# Minibinder design against 5-formyltetrahydrofolate cyclo-ligase

Target, 5-formyltetrahydrofolate cyclo-ligase: MNGESRSTLRRQLRAARRSLSPQQQHQASQQLWRQLAQHPLFRRSRHIAFYLANDGEIDPSVLMAHARRLGKHCYLPVITGWPADRMHFQRLVPGQRWVSNRFGIREPLIDPGLQARPWRLDLILMPLVGFDENGNRLGMGGGFYDRTFAFRRRRQHWTGPRLLGLAHHCQKVAQLPTASWDIPLDGIVSDQQIILLR

Starting minibinder: NKDIEELEKVLEELNKAAQKVKKDDSDENYRNFWKAFYKFKDKFDKLYRKAKREGESEDVINALKEMKEDVKRLMVYFVMS

A model of the two together, with the target as the first chain:
């Protein structure tokens, strides 16, 4: 397995998820919610980080709305520190204000009083580009999520948040290589299945 | 301000590198993106520190702060896709 093979696979899987129609994306969002709403990992979690779906990513917004109705605290990633090469997570509140920057990105209005470090959360949902049945994954590359969660490797006795990767089923492949820089996940969830790794 | 103009040029290169990764997420394009990012960070840190130390005008300080916020937001968009 080489770097060209992984880059080619990323392009193919990104194209596959981008090709999903709006109706297919909506159905996948509903199925993701059905997959997780009753699962103990989700039900036990009080503090959950989500993401705003982009570039054809499976959209956890239906699940997030459900979590908010249940009184769970829902967070989105924000960049508030410098040099801005890792994330914090900001809790969403009723009447949340949103801003758009000159890059066209919408994000919650920054409020340091609502922010938590990753190790304060119970569950973190993160997007993937690809995965296999054994729980190997393919991220964006560049290692941004891995930079954010590197603390997990240094704290073997830390129980910290559970990490679940989310993807469309069409992003599943037969076999992926393991990259040494990948932070281990506790599971992978698609619109069709849940793969538990711990 | 000439220093500001040079930093904006580096920011433009960073934005271009980010767009290349979005089109083609090869290892080379990722390496170029992070190279551009840390180039911007290093130049920004030096200029901001100098500007604060030397009491630069509020217009210069605000321009620097705005560029910093734009880069922070770029990183969120870049990572979430």
């Amino acid at each position: 397995m080489n770097g060209e093979s992984r880059s080619t696979l990323r392009r193919q899987l990104r194209a596959a998820r981008r090709s999903l129609s709006p109706q297919q994306q909506h159905q996948a969002s509903q199925q993701l919610w059905r997959q997780l709403a009753q699962h103990p990992l989700f039900r036990r979690s009080r503090h959950i980080a989500f993401y705003l779906a982009n570039d054809g990513e499976i959209d956890p917004s239906v699940l997030m709305a459900h979590a908010r109705r249940l009184g769970k605290h829902c967070y989105l990633p924000v960049i508030t520190g410098w040099p801005a090469d890792r994330m914090h997570f900001q809790r969403l509140v009723p009447g949340q204000r949103w801003v758009s920057n000159r890059f066209g990105i919408r994000e919650p209005l920054i409020d340091p009083g609502l922010q938590a470090r990753p190790w304060r959360l119970d569950l973190i949902l993160m997007p993937l580009v690809g995965f296999d049945e054994n729980g190997n994954r393919l991220g964006m590359g560049g290692g941004f999520y891995d930079r954010t969660f590197a603390f997990r490797r240094r704290r073997q006795h830390w129980t910290g948040p559970r990490l679940l990767g989310l993807a469309h089923h069409c992003q599943k492949v037969a076999q992926l290589p393991t990259a040494s820089w990948d932070i281990p996940l506790d599971g992978i969830v698609s619109d069709q299945q849940i793969i538990l790794l711990r | 301000n000439k220093d500001i103009e040079e930093l904006e040029k580096v920011l433009e290169e960073l934005n271009k590198a980010a767009q290349k990764v979005k089109k083609d997420d090869s290892d080379e394009n990722y390496r170029n993106f992070w190279k551009a990012f840390y180039k911007f960070k290093d130049k920004f840190d030096k200029l901001y520190r100098k500007a604060k130390r030397e009491g630069e005008s509020e217009d210069v300080i605000n321009a620097l702060k705005e560029m910093k916020e734009d880069v922070k937001r770029l990183m969120v968009y870049f990572v979430m896709s």

All structures and effects on binding described here came from computation, and none was measured in an experiment.

Step 1. Introducing Val71Phe into the binder left its predicted affinity for the target essentially unchanged. The mutation put a large aromatic ring in place of a small branched side chain in helix 3. Neither the starting design nor the variant could be placed on the target with confidence, so there were no reliable contacts to compare. The starting design remained the incumbent, the best design so far.

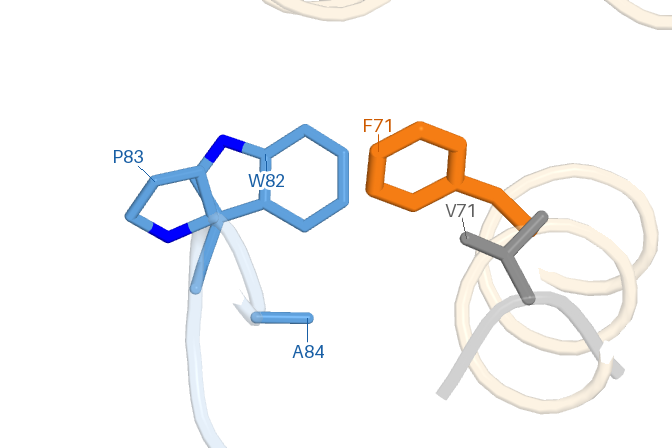
Val71Phe with target residues Trp82, Pro83 and Ala84, showing the old side chain in gray, the new one in orange and the target's residues in blue. Here and below, any dashes link polar atoms that lie close in one sampled model; the text counts only contacts that most of the models share.

Step 2. Relative to the incumbent, Ser26Arg did not appreciably alter the modelled association with the target. It placed a long, positively charged side chain in the binder loop just before helix 2. The binding mode stayed uncertain, so the result said little about what this position needed. Ser26 was kept.

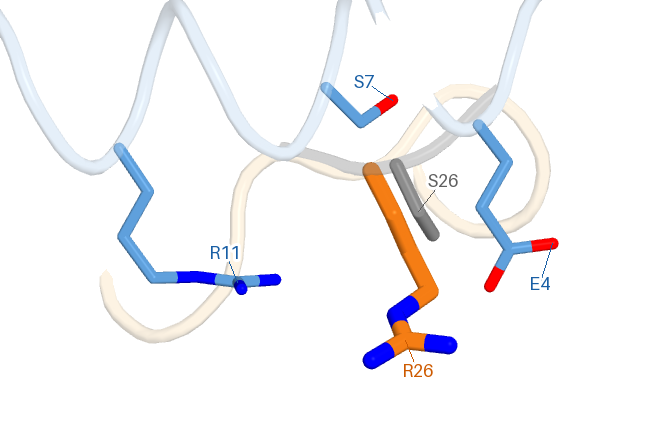
Ser26Arg with target residues Glu4, Ser7 and Arg11.

Step 3. The predicted effect of Arg73Gln was much stronger binding. With arginine at this helix 3 position, the binder had no well-defined place on the target. With glutamine it had one, in which Gln73 lay against the target's Asn101, Arg102 and Phe103 and hydrogen-bonded to the backbone of Arg102. A plausible reading was that the binder's arginine would have been repelled by the target's Arg102, whereas a shorter, neutral amide could approach and pair with the main chain. The variant became the incumbent.

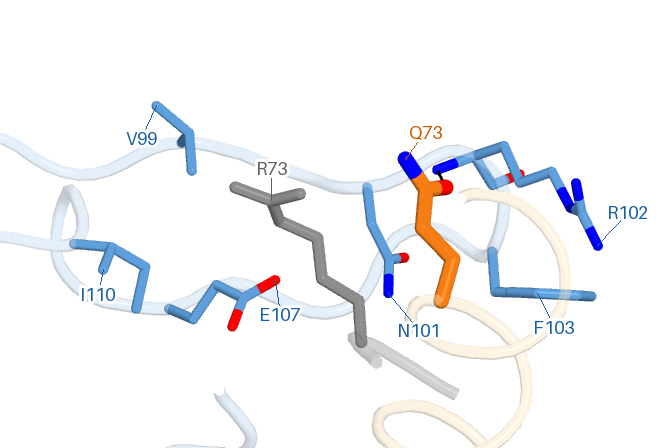
Arg73Gln with target residues including Asn101, Arg102 and Phe103.

Step 4. Against the target, the Asp24Glu+Trp34Ser variant was predicted to perform worse than the incumbent. Binder loop residue 24 formed a salt bridge with the target's Arg11 as either aspartate or glutamate. In helix 2, Trp34 had rested on the target's Asp85, Phe144 and Arg147 and hydrogen-bonded to the backbone of Gly142, while serine made no lasting contact. The binder shifted, bringing its Glu8 and Leu11 to the target's Arg102, and Leu11 to Phe103 as well. Binder residues Phe37 and Tyr38 lost contacts with the target's Asp85, and Asp25 lost its backbone hydrogen bond to Arg10. Removal of the large indole ring seemed the likelier cause, but the mutations were not tested separately. Neither was kept.

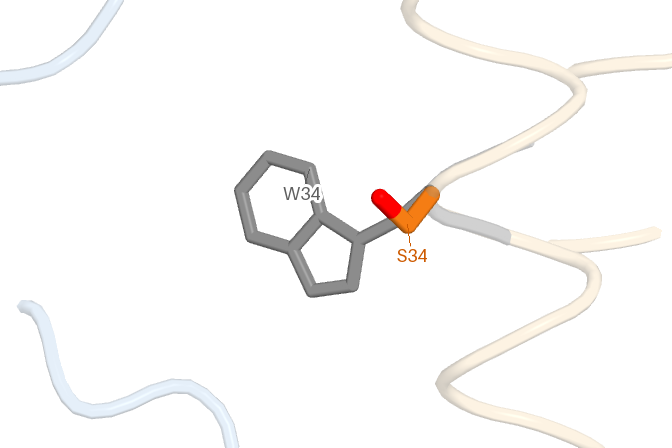
Trp34Ser, with the old binder laid onto the new pose and no target residue near enough to be drawn.

Step 5. Introducing Val76Tyr into the binder increased its computed affinity. Val76, in helix 3, had touched the target's Ile79, Ile105 and Glu107. Tyrosine kept all three, reached Val78 and added a hydrogen bond to the backbone of Arg106. These strand residues appeared to suit a ring that could cover nonpolar surface while carrying a hydroxyl to the main chain. The binder's Lys72 also gained contacts with the target's Ile79 and Thr80, including a hydrogen bond to the Thr80 backbone. In exchange, the binder's Met80 left the target's Pro77 and Val78, and its Ser81 lost a backbone hydrogen bond to Asn54. Tyr76 was carried forward.

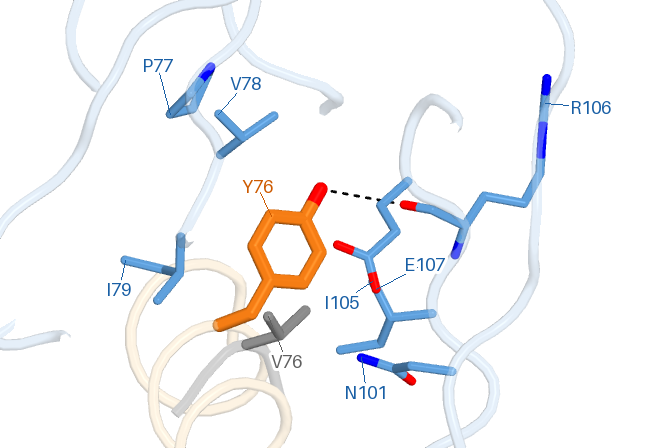
Val76Tyr with target residues including Val78, Ile79, Ile105, Arg106 and Glu107.

Step 6. Relative to the incumbent, Tyr77Ile weakened the predicted association. Both side chains at this helix 3 position sat against the target's Phe103 and Ile105, so the direct partners did not explain the difference. Nearby, the binder's Leu74 lost the target's Phe103, Asp70 lost its backbone hydrogen bond to Arg102, and Lys72 traded Ile79 for Ala84. New contacts from the binder's Gln73 to Arg102 and from Met80 to Pro77 did not make up the loss. The broad tyrosine ring may have seated the helix better than a compact, branched side chain. Tyr77 stayed.

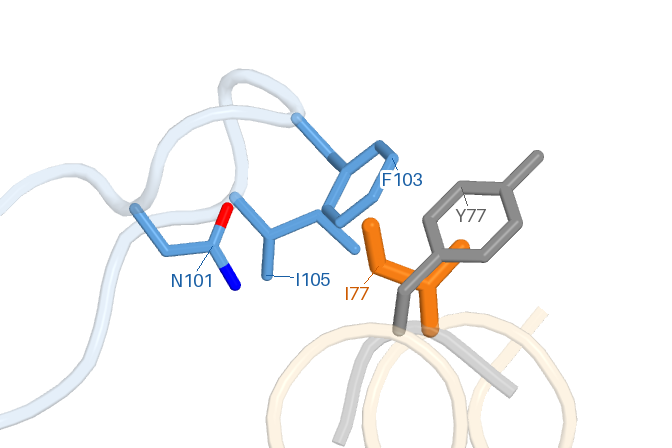
Tyr77Ile with target residues Asn101, Phe103 and Ile105.

Step 7. The expected effect of Met75Ile was much weaker binding. Met75 had extended from helix 3 to the target's Ala84 and Phe144, whereas isoleucine only grazed Ala84. Other contacts went too: binder Trp34 with target Gly142, binder Phe37 with target Asp85, and the backbone hydrogen bond from binder Asp70 to target Arg102. The two side chains are similar in size and both nonpolar, which pointed to shape as the problem. Methionine is long and flexible, while isoleucine carries its bulk close to the backbone. The mutation was dropped.

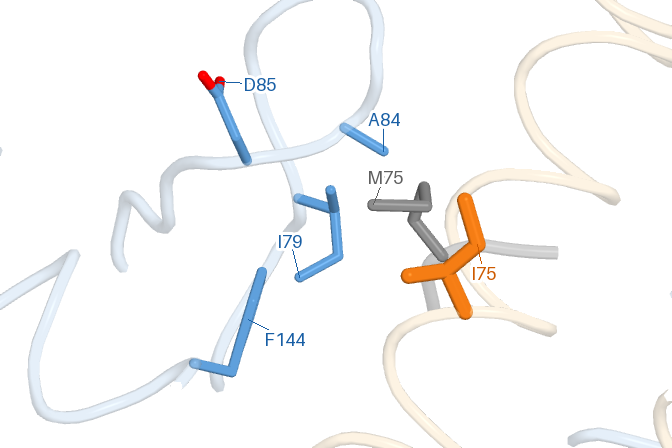
Met75Ile with target residues Ile79, Ala84, Asp85 and Phe144.

Step 8. The Phe78Met variant performed better than the incumbent in the prediction. This helix 3 residue touched the target's Phe144 both before and after. The binder's Met80 moved from the target's Leu52 to Pro77, while its Lys72 lost Ile79 and its Asp25 lost a backbone hydrogen bond to Arg10. These contacts did not clearly account for the gain, although a flexible methionine may have fitted against the Phe144 ring more easily than a rigid phenylalanine. Met78 joined the incumbent.

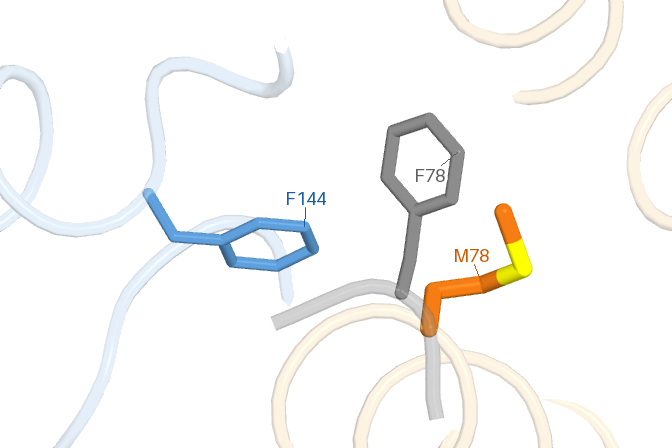
Phe78Met with target residue Phe144.

Step 9. Introducing Met75Pro into the binder sharply decreased its predicted affinity. Proline kept the contact with the target's Phe144 but lost Ala84. The binder's Asp70 came away from the target's Arg102, and its Phe37 from Asp85, although Asp25 gained contacts with Arg10 and Lys72 with Ala84. Proline lacks methionine's reach and cannot donate the backbone hydrogen bond that a helix normally uses, so it may also have strained helix 3. Met75 was retained.

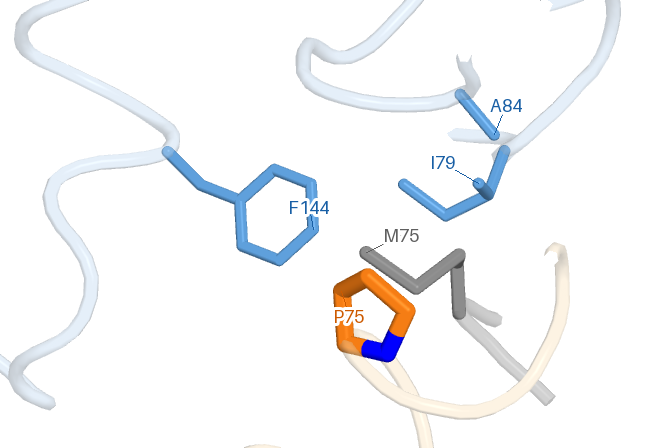
Met75Pro with target residues Ile79, Ala84 and Phe144.

Step 10. Relative to the incumbent, Phe37Tyr strengthened the modelled association. Phe37, in helix 2, had leaned on the target's Pro83 and Asp85. Tyrosine instead met Ala84, between them in the same loop, and hydrogen-bonded to its backbone. Loops often leave main-chain groups free to pair, and the added hydroxyl probably exploited one while the ring still supplied a surface for packing. The variant became the incumbent.

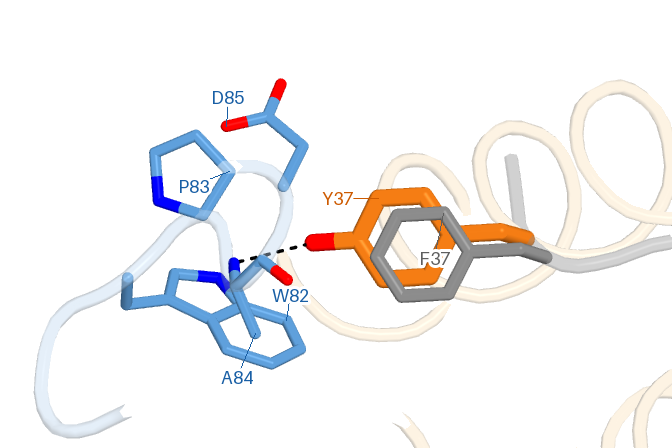
Phe37Tyr with target residues Trp82, Pro83, Ala84 and Asp85.

Step 11. Phe44Met was predicted to make binding neither noticeably stronger nor weaker. Either side chain at this helix 2 position lay against the target's Trp82, and no other contacts changed. This suggested that the site accepted a sizeable nonpolar group whether or not it was aromatic. The incumbent kept Phe44.

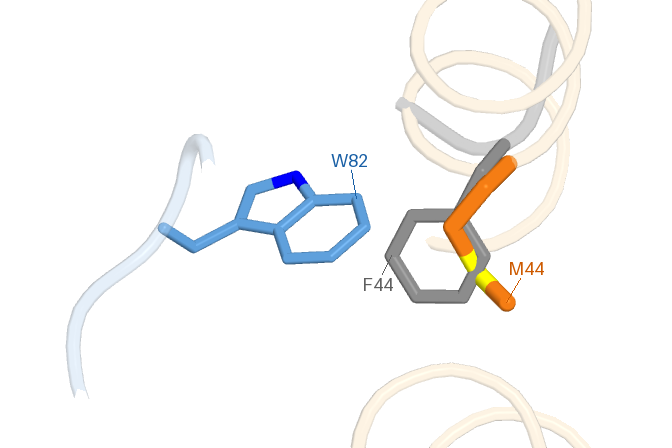
Phe44Met with target residue Trp82.

Step 12. Against the target, the Tyr37Trp variant was computed to perform worse than the incumbent. Tryptophan spread across the target's Pro83, Ala84 and Asp85 but gave up the hydrogen bond to the Ala84 backbone. Its neighbours in helix 2 also lost packing: Tyr38 against the target's Asp85, and Phe40 and Lys41 against Trp82. The bulkier ring may have held the helix away from the loop. Of the three aromatic residues tried here, only tyrosine made the backbone hydrogen bond, which supported the inference that its hydroxyl mattered more than ring area. Tyr37 stayed.

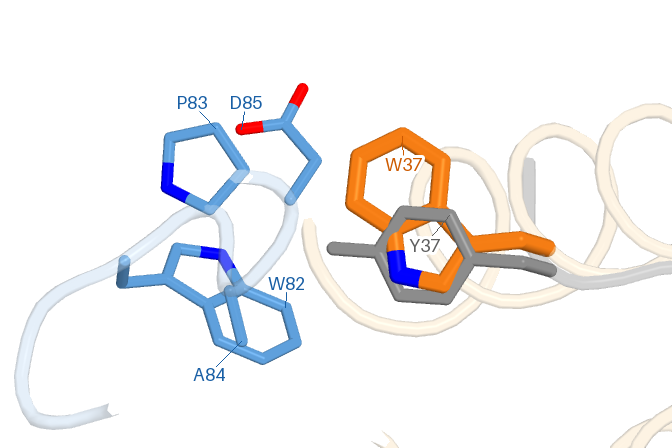
Tyr37Trp with target residues Trp82, Pro83, Ala84 and Asp85.

Step 13. Introducing Tyr30Trp+Val79Ala into the binder increased its predicted affinity. In helix 2, Tyr30 had covered the target's Gly141 and Gly142, and tryptophan extended that coverage to Phe144. In helix 3, binder residue 79 touched Phe144 as either valine or alanine. The binder's Tyr37 gained the target's Pro83 and its Met80 gained Met87, while Trp34 stopped packing against Gly142. Glycines leave backbone exposed for a flat ring to lie on, and the smaller alanine may have made room around Phe144. With no single mutant to compare, the gain could not be assigned to either mutation. Both were carried forward.

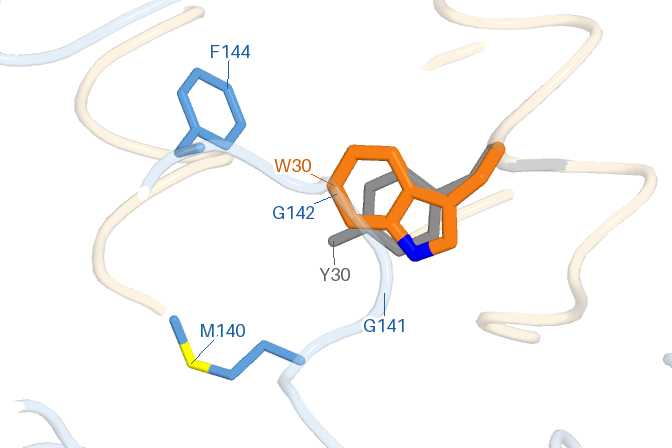
Tyr30Trp with target residues Met140, Gly141, Gly142 and Phe144.

Step 14. Relative to the incumbent, Met75Val weakened the computed association. By this point Met75 touched the target's Ile79, Ala84 and Phe144. Valine held the last two but lost Ile79, and the binder's Met78 lost Phe144. Added contacts from the binder's Asp25, Tyr38 and Gln73, to the target's Arg10, Pro83 and Phe103 respectively, did not compensate. Like isoleucine and proline, valine touched fewer target residues than the methionine it replaced, consistent with a need for a long, unbranched side chain. Met75 was kept again.

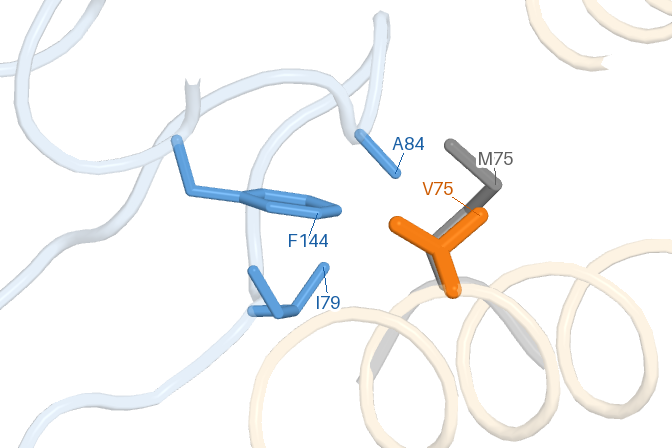
Met75Val with target residues Ile79, Ala84 and Phe144.

Step 15. The predicted effect of Lys72Leu was that binding stayed about the same. Lys72, in helix 3, had lain along the target's Thr80 and Trp82 and hydrogen-bonded to the Thr80 backbone. Leucine kept only Trp82, while the binder's Asp25 gained a contact with the target's Arg10. The lost hydrogen bond may have been worth little, or nonpolar packing on Trp82 may have offset it. The incumbent kept Lys72.

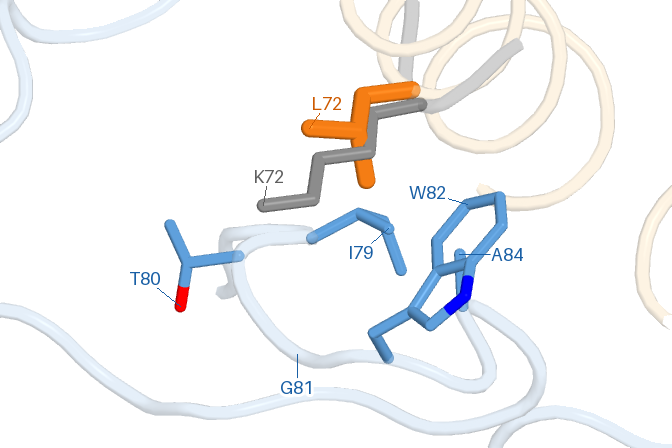
Lys72Leu with target residues including Thr80 and Trp82.

The best design overall was the incumbent from step 13, which carried Tyr30Trp+Phe37Tyr+Arg73Gln+Val76Tyr+Phe78Met+Val79Ala. It was predicted to bind far better than the starting design, with a confidently modelled interface.

Final minibinder: NKDIEELEKVLEELNKAAQKVKKDDSDENWRNFWKAYYKFKDKFDKLYRKAKREGESEDVINALKEMKEDVKQLMYYMAMS

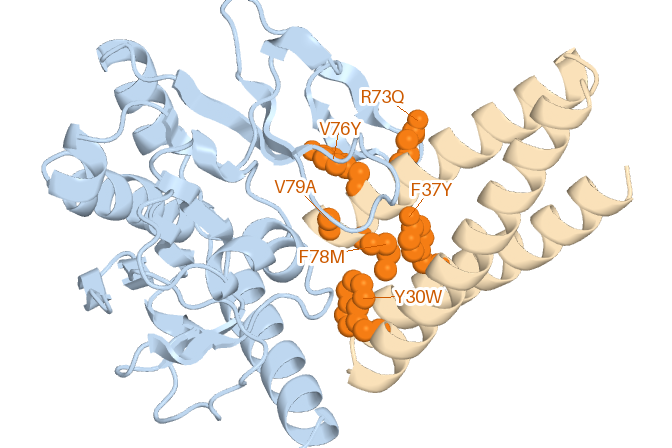
The whole final complex, with the target in pale blue, the binder in pale orange and the side chains that differ from the start as orange spheres.

The predictions favored a binder that used helices 2 and 3 to surround the target's Phe144 and its loop from Ile79 to Asp85. Around Phe144, the preferred combination was Trp30, Trp34, Met75, Met78 and Ala79, though the roles of positions 30, 34 and 79 rested on paired mutations. The target's Trp82 was covered by binder residues including Phe40, Lys41, Phe44, Val71 and Lys72, with methionine tolerated at 44 and leucine at 72. The target's Phe103 and Ile105 were better matched by tyrosine than by isoleucine at binder position 77.

The predictions also favored neutral side chains able to hydrogen-bond to the target's backbone: Gln73 to Arg102, Tyr76 to Arg106 and Tyr37 to Ala84. Acidic binder residues Asp24, Asp25, Asp27 and Asp70 paired with the target's Arg11, Arg14, Arg10 and Arg102 respectively, although the value of these salt bridges was not tested in isolation. The choices to avoid in the binder, as modelled, were arginine at 73, isoleucine, valine or proline at 75, tryptophan at 37 and probably a small side chain at 34.